A shallow protein surface that mixes oily side chains with charged ones poses a double problem: a binder must cover the hydrocarbon closely without leaving any buried polar group short of a partner. The target here, an aspartyl protease from an unclassified member of the Acidobacteriota, presents such a mixture, with leucines, a proline and a glutamate spread over strands and loops.

The target sequence: MKAGVPAMGMFEVKVKLASLTAPGRTEEVSLLVDTGATLSWIPREVLQKLGVTALSRLPFSLADGRRLERDVTAVLVTFDGRKAPVEVAFGEPGEEAVLGATALEGLGFMVEPVAKKLIPRDLLAL

The starting binder, a nanobody (VHH) of 120 residues: DVQLVESGGGLVQPGGSLRLSCAASGDPISYYSLGWYRQAPGKQRELVATIFLGDLIFYADSVKGRFTISRDNAKNTVYLQMNSLRPEDTAVYYCNAERPASPKYGNEYWGQGTLVTVSS

Predicted structure:
């Protein structure tokens, strides 16, 4: 369960998700950008529409110290012309849908918190 | 924790084949998503292939149909079979192991790399 004030620069982005085994199956989803989450959390119903199934079940530590287990799968994420395969957790009803750190890393983006947007890392090298 | 050592790199002619190995010690490789990355001189490191937990595999478009990632849990080893090699495949190849959701197990482990040179 997510509690408290979100980090500076919290905002949503719309991404396209695709099945790795059937890439013509796509869904758009709005996700809260959350660099404090290792994995992205995708609503179960979105993943079901893609026809993806759980690949593994992993333990997670919540911010309040509680532990839970969640099904995990992999999907292809596309945003702003960049795409990457990422592992994602199946989100349950009431849980925040988030774009986590591993997705940002795979896509090659950094968060610009003042402008509330994702910036390609190669542009920041200038 | 896991330690990774790549081997099998070398000089090969265009159209040739190489098989890279990544021997793991410590944790079983079955605990991790496993990947191969490469970095050519002056370029950013790029993903080549990944075996996710549960054995779903992804290949970069540039290598699809030519490269095959595999693993042997009994030998605790990850492989990359590279066929129809091109000069553009010249790079240092790195093995990677990742467990993204568990603070107890750490996040990411890399080998030291093995050089593949494809030239006439």
């Amino acid at each position: 369960m997510k509690a408290g004030v979100p980090a500076m620069g919290m905002f949503e982005v719309k991404v396209k998700l695709a099945s790795l085994t059937a890439p013509g199956r796509t869904e758009e989803v709005s996700l809260l950008v959350d660099t404090g989450a290792t994995l992205s959390w995708i609503p179960r119903e979105v993943l079901q529409k893609l026809g993806v199934t759980a690949l593994s079940r992993l333990p997670f530590s919540l911010a309040d110290g509680r532990r839970l287990e969640r099904d995990v799968t992999a999907v292809l994420v596309t945003f702003d012309g960049r795409k990457a395969p990422v592992e994602v957790a199946f989100g349950e009803p009431g849980e925040e849908a988030v774009l986590g750190a591993t997705a940002l890393e795979g896509l090659g983006f950094m968060v610009e918190p003042v402008a509330k947007k994702l910036i390609p890392r190669d542009l920041l090298a200038l | 924790d896991v330690q990774l050592v790549e081997s099998g790199g070398g000089l090969v002619q265009p159209g040739g084949s190489l098989r890279l190995s990544c021997a793991a010690s410590g944790d079983p490789i079955s605990y991790y998503s496993l990947g191969w990355y490469r970095q050519a001189p002056g370029k950013q490191r790029e993903l080549v292939a990944t075996i996710f937990l549960g054995d779903l595999i992804f290949y970069a478009d540039s290598v699809k149909g030519r490269f095959t990632i595999s693993r042997d849990n009994a030998k605790n080893t990850v492989y990359l079979q590279m066929n129809s090699l091109r000069p553009e495949d010249t790079a240092v190849y790195y093995c990677n192991a990742e467990r993204p959701a568990s603070p107890k197990y750490g996040n990411e482990y890399w080998g030291q790399g093995t050089l593949v040179t494809v030239s006439s």

All structures and binding outcomes described here are computer predictions, not measurements. Residues are numbered sequentially along each chain, not by an antibody scheme.

At the start, the binder's CDR2 supplies most of the hydrophobic contact. Its Phe52, Leu56 and Phe58 gather around target Leu20, while its Leu53 lies against target Ser56 and Leu58. In CDR1, Ser33 forms a hydrogen bond with target Glu87, and in CDR3, Pro100 rests on target Leu39. Each step mutates the working design, the highest-ranked sequence up to that point.

The first step puts alanine in place of Gly54 in CDR2, and predicted affinity falls steeply. The glycine only grazes target Leu55, and the variant has no reliable bound structure, so contacts do not explain the loss. Glycine may permit a backbone turn, or a close approach, that even a methyl group disturbs.

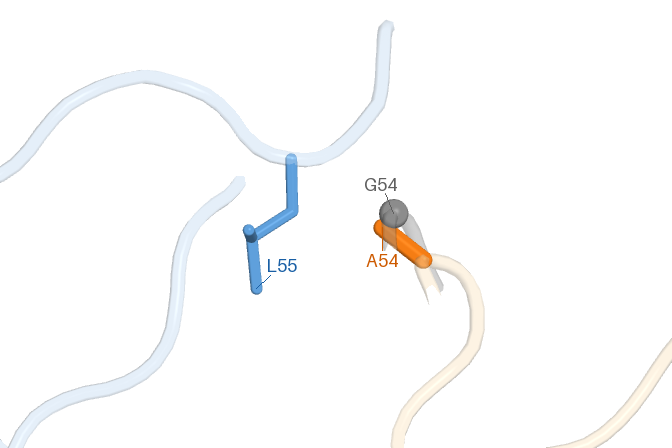
Alanine (new side chain, orange) in place of binder Gly54 (old residue, gray), beside Leu55 of the target (blue). Throughout, dashed lines are the polar contacts of just the one model drawn; the text goes by what most predictions agree on, which may be fewer bonds.

With asparagine in place of Ser33 and tyrosine in place of Phe58, the design ranks far lower. Ser33 had bonded to target Glu87, and Phe58 had covered target Leu20, Leu76 and Pro85. The variant cannot be placed with confidence, and this step alone cannot tell which mutation is responsible.

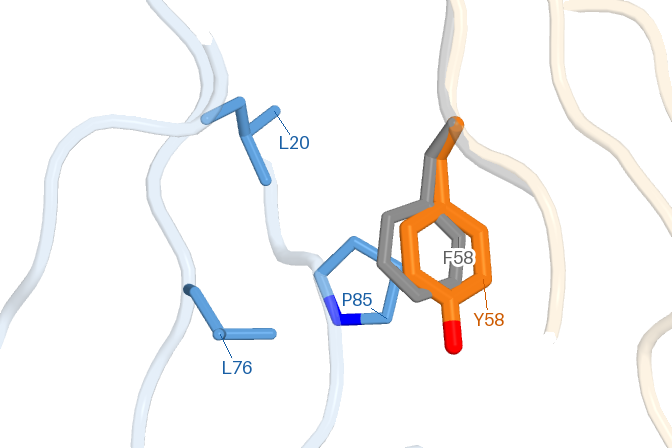
Tyrosine in place of binder Phe58 near target Leu20, Leu76 and Pro85, with the variant laid onto the earlier design's pose.

Leucine in place of Gly106, in CDR3, is predicted to improve binding. The glycine had no lasting contact, whereas the leucine lies against target Thr38. Nearby, binder Pro103 and Lys104 gain backbone hydrogen bonds to that threonine, and Pro103 meets target Leu62, so the benefit may come partly from a resettling of the loop. Leu106 enters the working design.

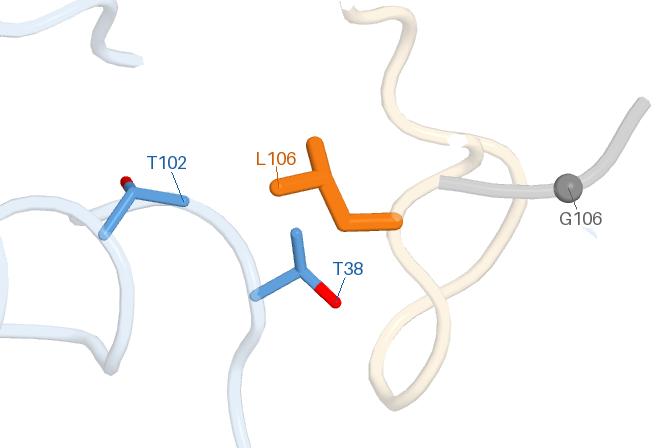
Leucine in place of binder Gly106 near target Thr38 and Thr102, with the old binder laid onto the new pose.

Threonine in place of Gly54 is predicted to bind far worse. Where glycine brushed target Leu55, no dependable complex now emerges. A side chain branched at its first carbon restricts the backbone, which would be costly if this position needs glycine's freedom.

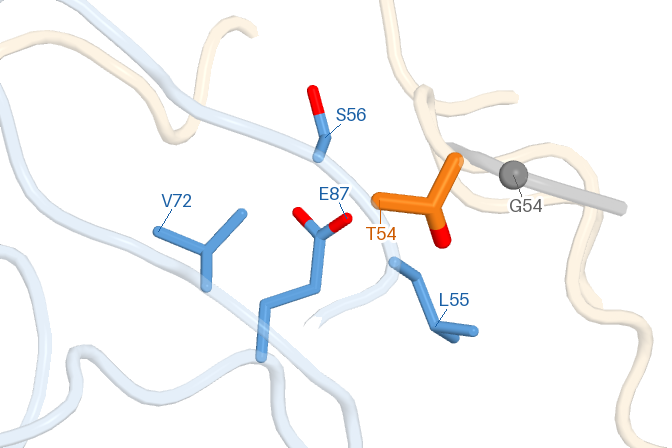
Threonine in place of binder Gly54, with target Leu55, Ser56, Val72 and Glu87.

The next step combines tyrosine in place of Ser33 with phenylalanine in place of Leu53, and it ranks far lower. Rings replace both the small partner of target Glu87 and the leucine that lay on target Ser56 and Leu58. Crowding is plausible at either site, but there is no trustworthy pose to confirm it.

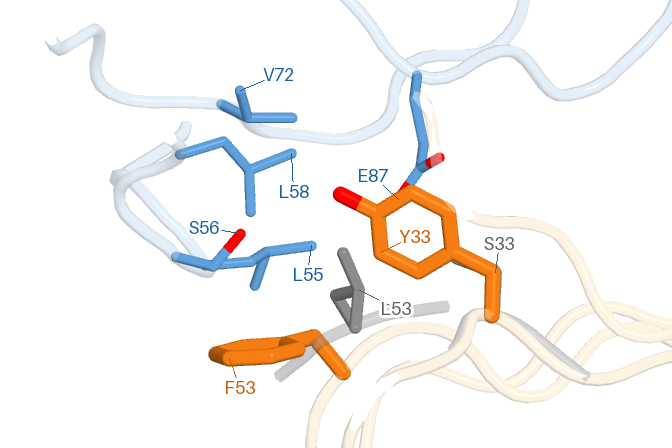
Tyrosine in place of binder Ser33 and phenylalanine in place of Leu53, laid onto the earlier design's pose, with target Leu55, Ser56, Leu58, Val72 and Glu87.

Predicted affinity falls sharply with serine in place of Gly54 and valine in place of Pro100. In the working design, the proline sits against target Leu39, Leu58 and Phe60; the variant finds no convincing position. Given the other results at position 54, serine alone could account for this, leaving valine's effect unknown.

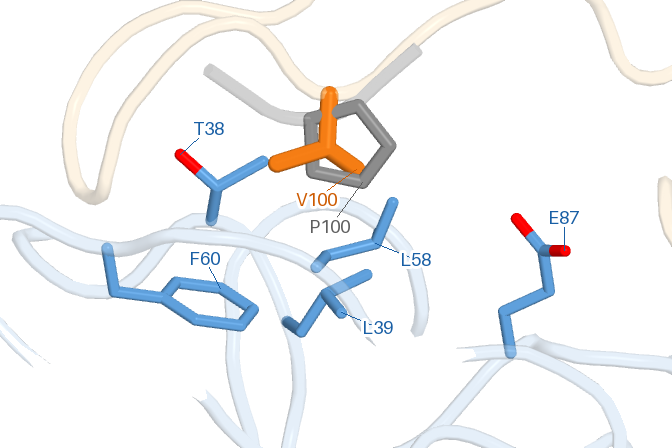
Valine in place of binder Pro100, with target Thr38, Leu39, Leu58, Phe60 and Glu87.

Tyrosine in place of Ser33, now by itself, is predicted to impair binding severely. This mutation is therefore enough to unsettle the complex without any change at binder Leu53. Tyrosine keeps a hydroxyl but carries it much farther from the backbone, probably too far to reproduce serine's bond to target Glu87.

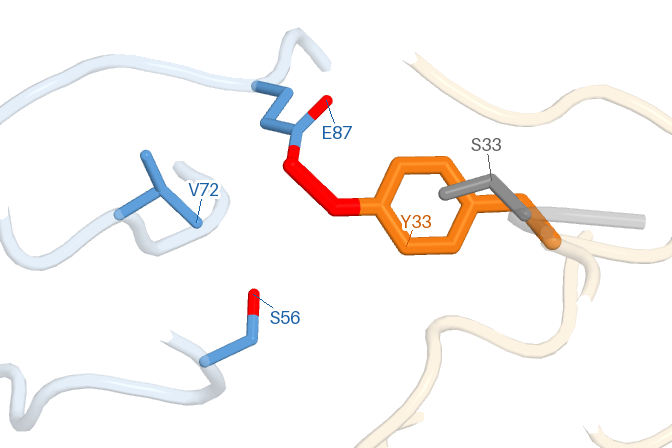
Tyrosine in place of binder Ser33, with target Ser56, Val72 and Glu87.

With tyrosine in place of Pro100, predicted affinity rises greatly. The new side chain keeps contact with target Leu39 and Leu58, exchanges Phe60 for Glu87, and forms a hydrogen bond to target Thr102. A ring tipped with a hydroxyl seems well suited to this border between oily and polar surface. The gain comes although binder Leu53 leaves target Leu58, and binder Pro103 loses its bond to target Thr38 and its contact with Leu62. Tyr100 is carried forward.

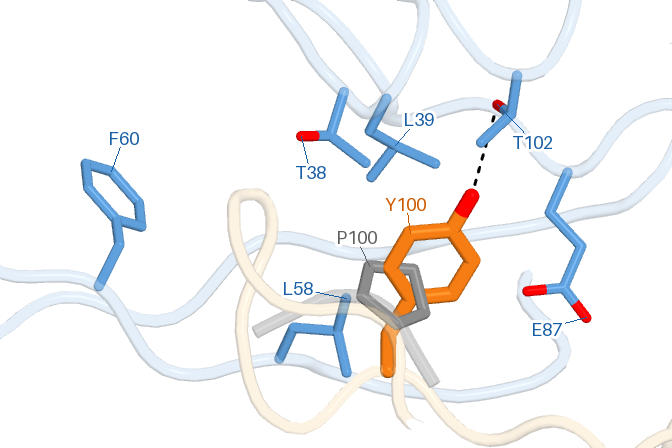
Tyrosine in place of binder Pro100, with target Thr38, Leu39, Leu58, Phe60, Glu87 and Thr102.

Phenylalanine in place of both Leu56 and Leu106 ranks far lower and yields no reliable pose. Binder Leu56 had fitted against target Leu20 and Leu55, while Leu106 by now only skimmed target Thr102. The more closely engaged position 56 may be less able to take a ring, but the mutations are not separated.

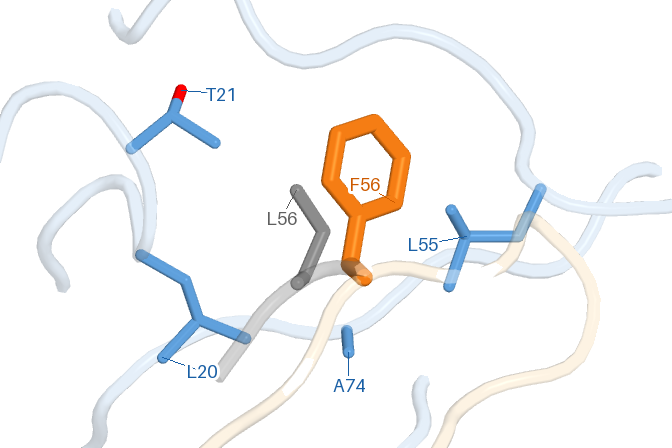
Phenylalanine in place of binder Leu56, with target Leu20, Thr21, Leu55 and Ala74.

Phenylalanine in place of Gly54 is predicted to bind much worse. A large hydrophobic group might have built on the faint contact with target Leu55, but no credible complex forms. Side chains of very different size fare alike here, which suggests a need for glycine itself.

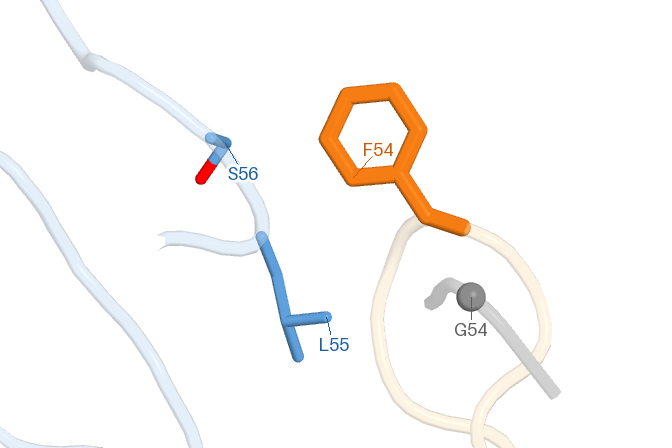
Phenylalanine in place of binder Gly54, with target Leu55 and Ser56.

Tyrosine in place of Phe52, together with isoleucine in place of Leu56, makes predicted affinity fall a long way. Phe52 had lain among target Leu20, Ala74, Pro85 and Glu87, with Leu56 alongside on target Leu20 and Leu55. An added hydroxyl or a shifted branch could each spoil a close fit, though the variant's placement is too uncertain to say.

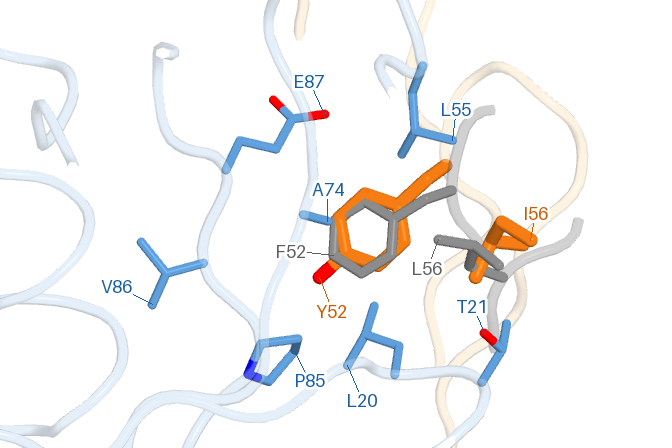
Tyrosine in place of binder Phe52 and isoleucine in place of Leu56, with target Leu20, Leu55, Ala74, Pro85 and Glu87 among the residues drawn.

The design with valine in place of Phe58 ranks far lower. The ring had spanned target Leu20, Leu76 and Pro85, and without it the binder has no well-defined position. Valine is hydrophobic too, but presumably too short to cover this patch.

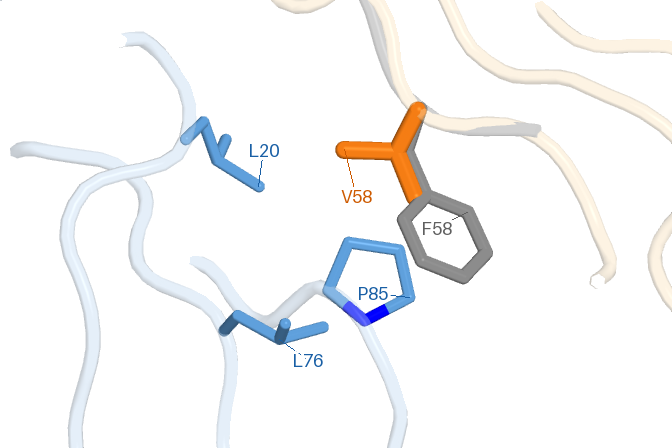
Valine in place of binder Phe58, laid onto the earlier design's pose, with target Leu20, Leu76 and Pro85.

Threonine in place of Ser33, paired with tyrosine in place of Phe58, is predicted to bind better. Threonine keeps the hydrogen bond to target Glu87, and tyrosine covers target Leu20, Leu76 and Pro85 as phenylalanine did. These unchanged contacts do not explain the gain, and neither mutation can claim it alone. Since Tyr58 is acceptable here, asparagine at position 33 becomes the likelier cause of the loss in the second step, although CDR3 has changed since. Both mutations join the working design.

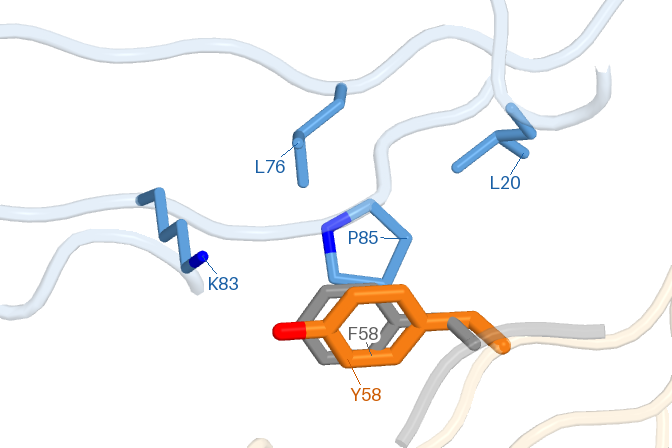
Tyrosine in place of binder Phe58, with target Leu20, Leu76, Lys83 and Pro85.

Glycine in place of Phe52 and isoleucine in place of Leu56 are together predicted to impair binding greatly, leaving no dependable pose. Glycine removes the ring that covered target Leu20, Ala74, Pro85 and Glu87, while isoleucine reshapes a side chain now resting on target Leu20 and Thr21. Losing the ring is an obvious suspect, but both variants at position 52 also carry Ile56, which could explain both results.

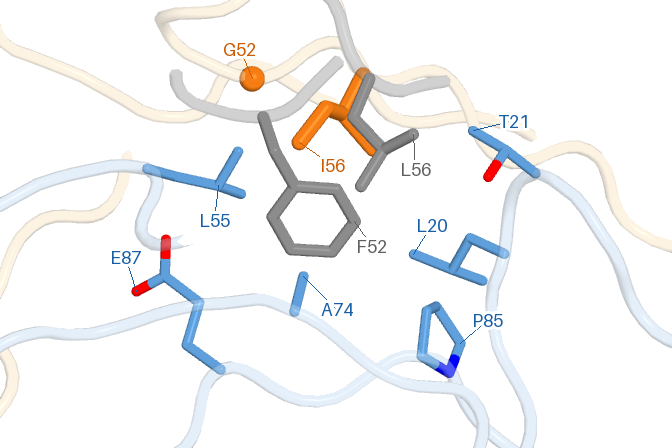
Glycine in place of binder Phe52 and isoleucine in place of Leu56, laid onto the earlier design's pose, with target Leu20, Thr21, Leu55, Ala74, Pro85 and Glu87.

With proline in place of Ala101 and isoleucine in place of Leu106, the design ranks about the same. Proline, like alanine, merely grazes target Pro59, and isoleucine keeps leucine's light touch on target Thr102 but not on Thr38. Binder Tyr100 loses its contact with target Leu58 and its bond to Thr102 at no evident cost, so that bond may not be essential to tyrosine's advantage. Neither mutation is kept.

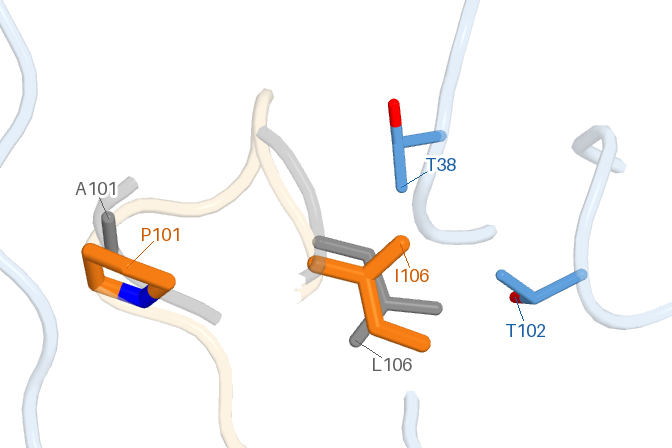
Proline in place of binder Ala101 and isoleucine in place of Leu106, with target Thr38 and Thr102.

The best design overall carries Thr33, Tyr58, Tyr100 and Leu106, and it ranks far higher than the start.

Its sequence: DVQLVESGGGLVQPGGSLRLSCAASGDPISYYTLGWYRQAPGKQRELVATIFLGDLIYYADSVKGRFTISRDNAKNTVYLQMNSLRPEDTAVYYCNAERYASPKYLNEYWGQGTLVTVSS

In its confidently modelled interface, binder Pro103 makes a backbone hydrogen bond with target Leu39 and nestles against target Trp41, Leu58 and Phe60, while binder Lys104 keeps its backbone bond to target Thr38. The framework also takes part: its Leu47 lies on target Pro85, its Gln44 meets target Asp122, and its Asp61 forms a salt bridge with target Lys83.

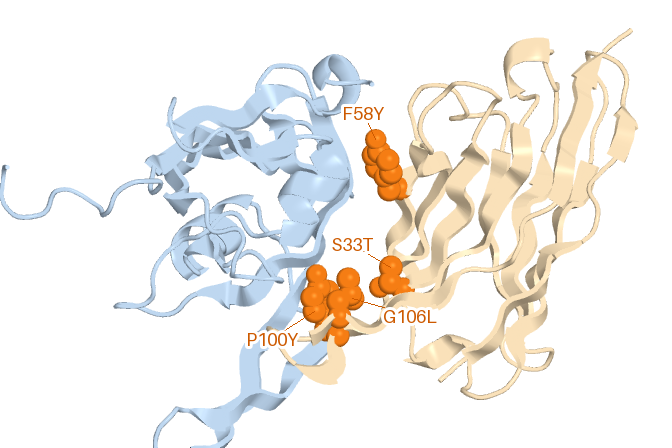
The whole final complex, with the target in pale blue, the binder in pale orange and the side chains that differ from the start as orange spheres.

Against this target, the predictions favor a hydrophobic CDR2 over the patch around target Leu20 and Pro85. That means an aromatic ring at binder position 58, with Phe52 and Leu56 best retained, though neither was changed alone. Target Glu87 is best met by a small hydroxyl side chain, serine or threonine, at binder position 33. In CDR3, the predictions favor tyrosine at 100, where oily and polar surfaces meet, an aliphatic residue such as leucine at 106, and a loop able to hydrogen-bond with target Thr38 and Leu39. They argue against replacing binder Gly54, shrinking the ring at 58 to valine, or putting tyrosine, and probably asparagine, at 33.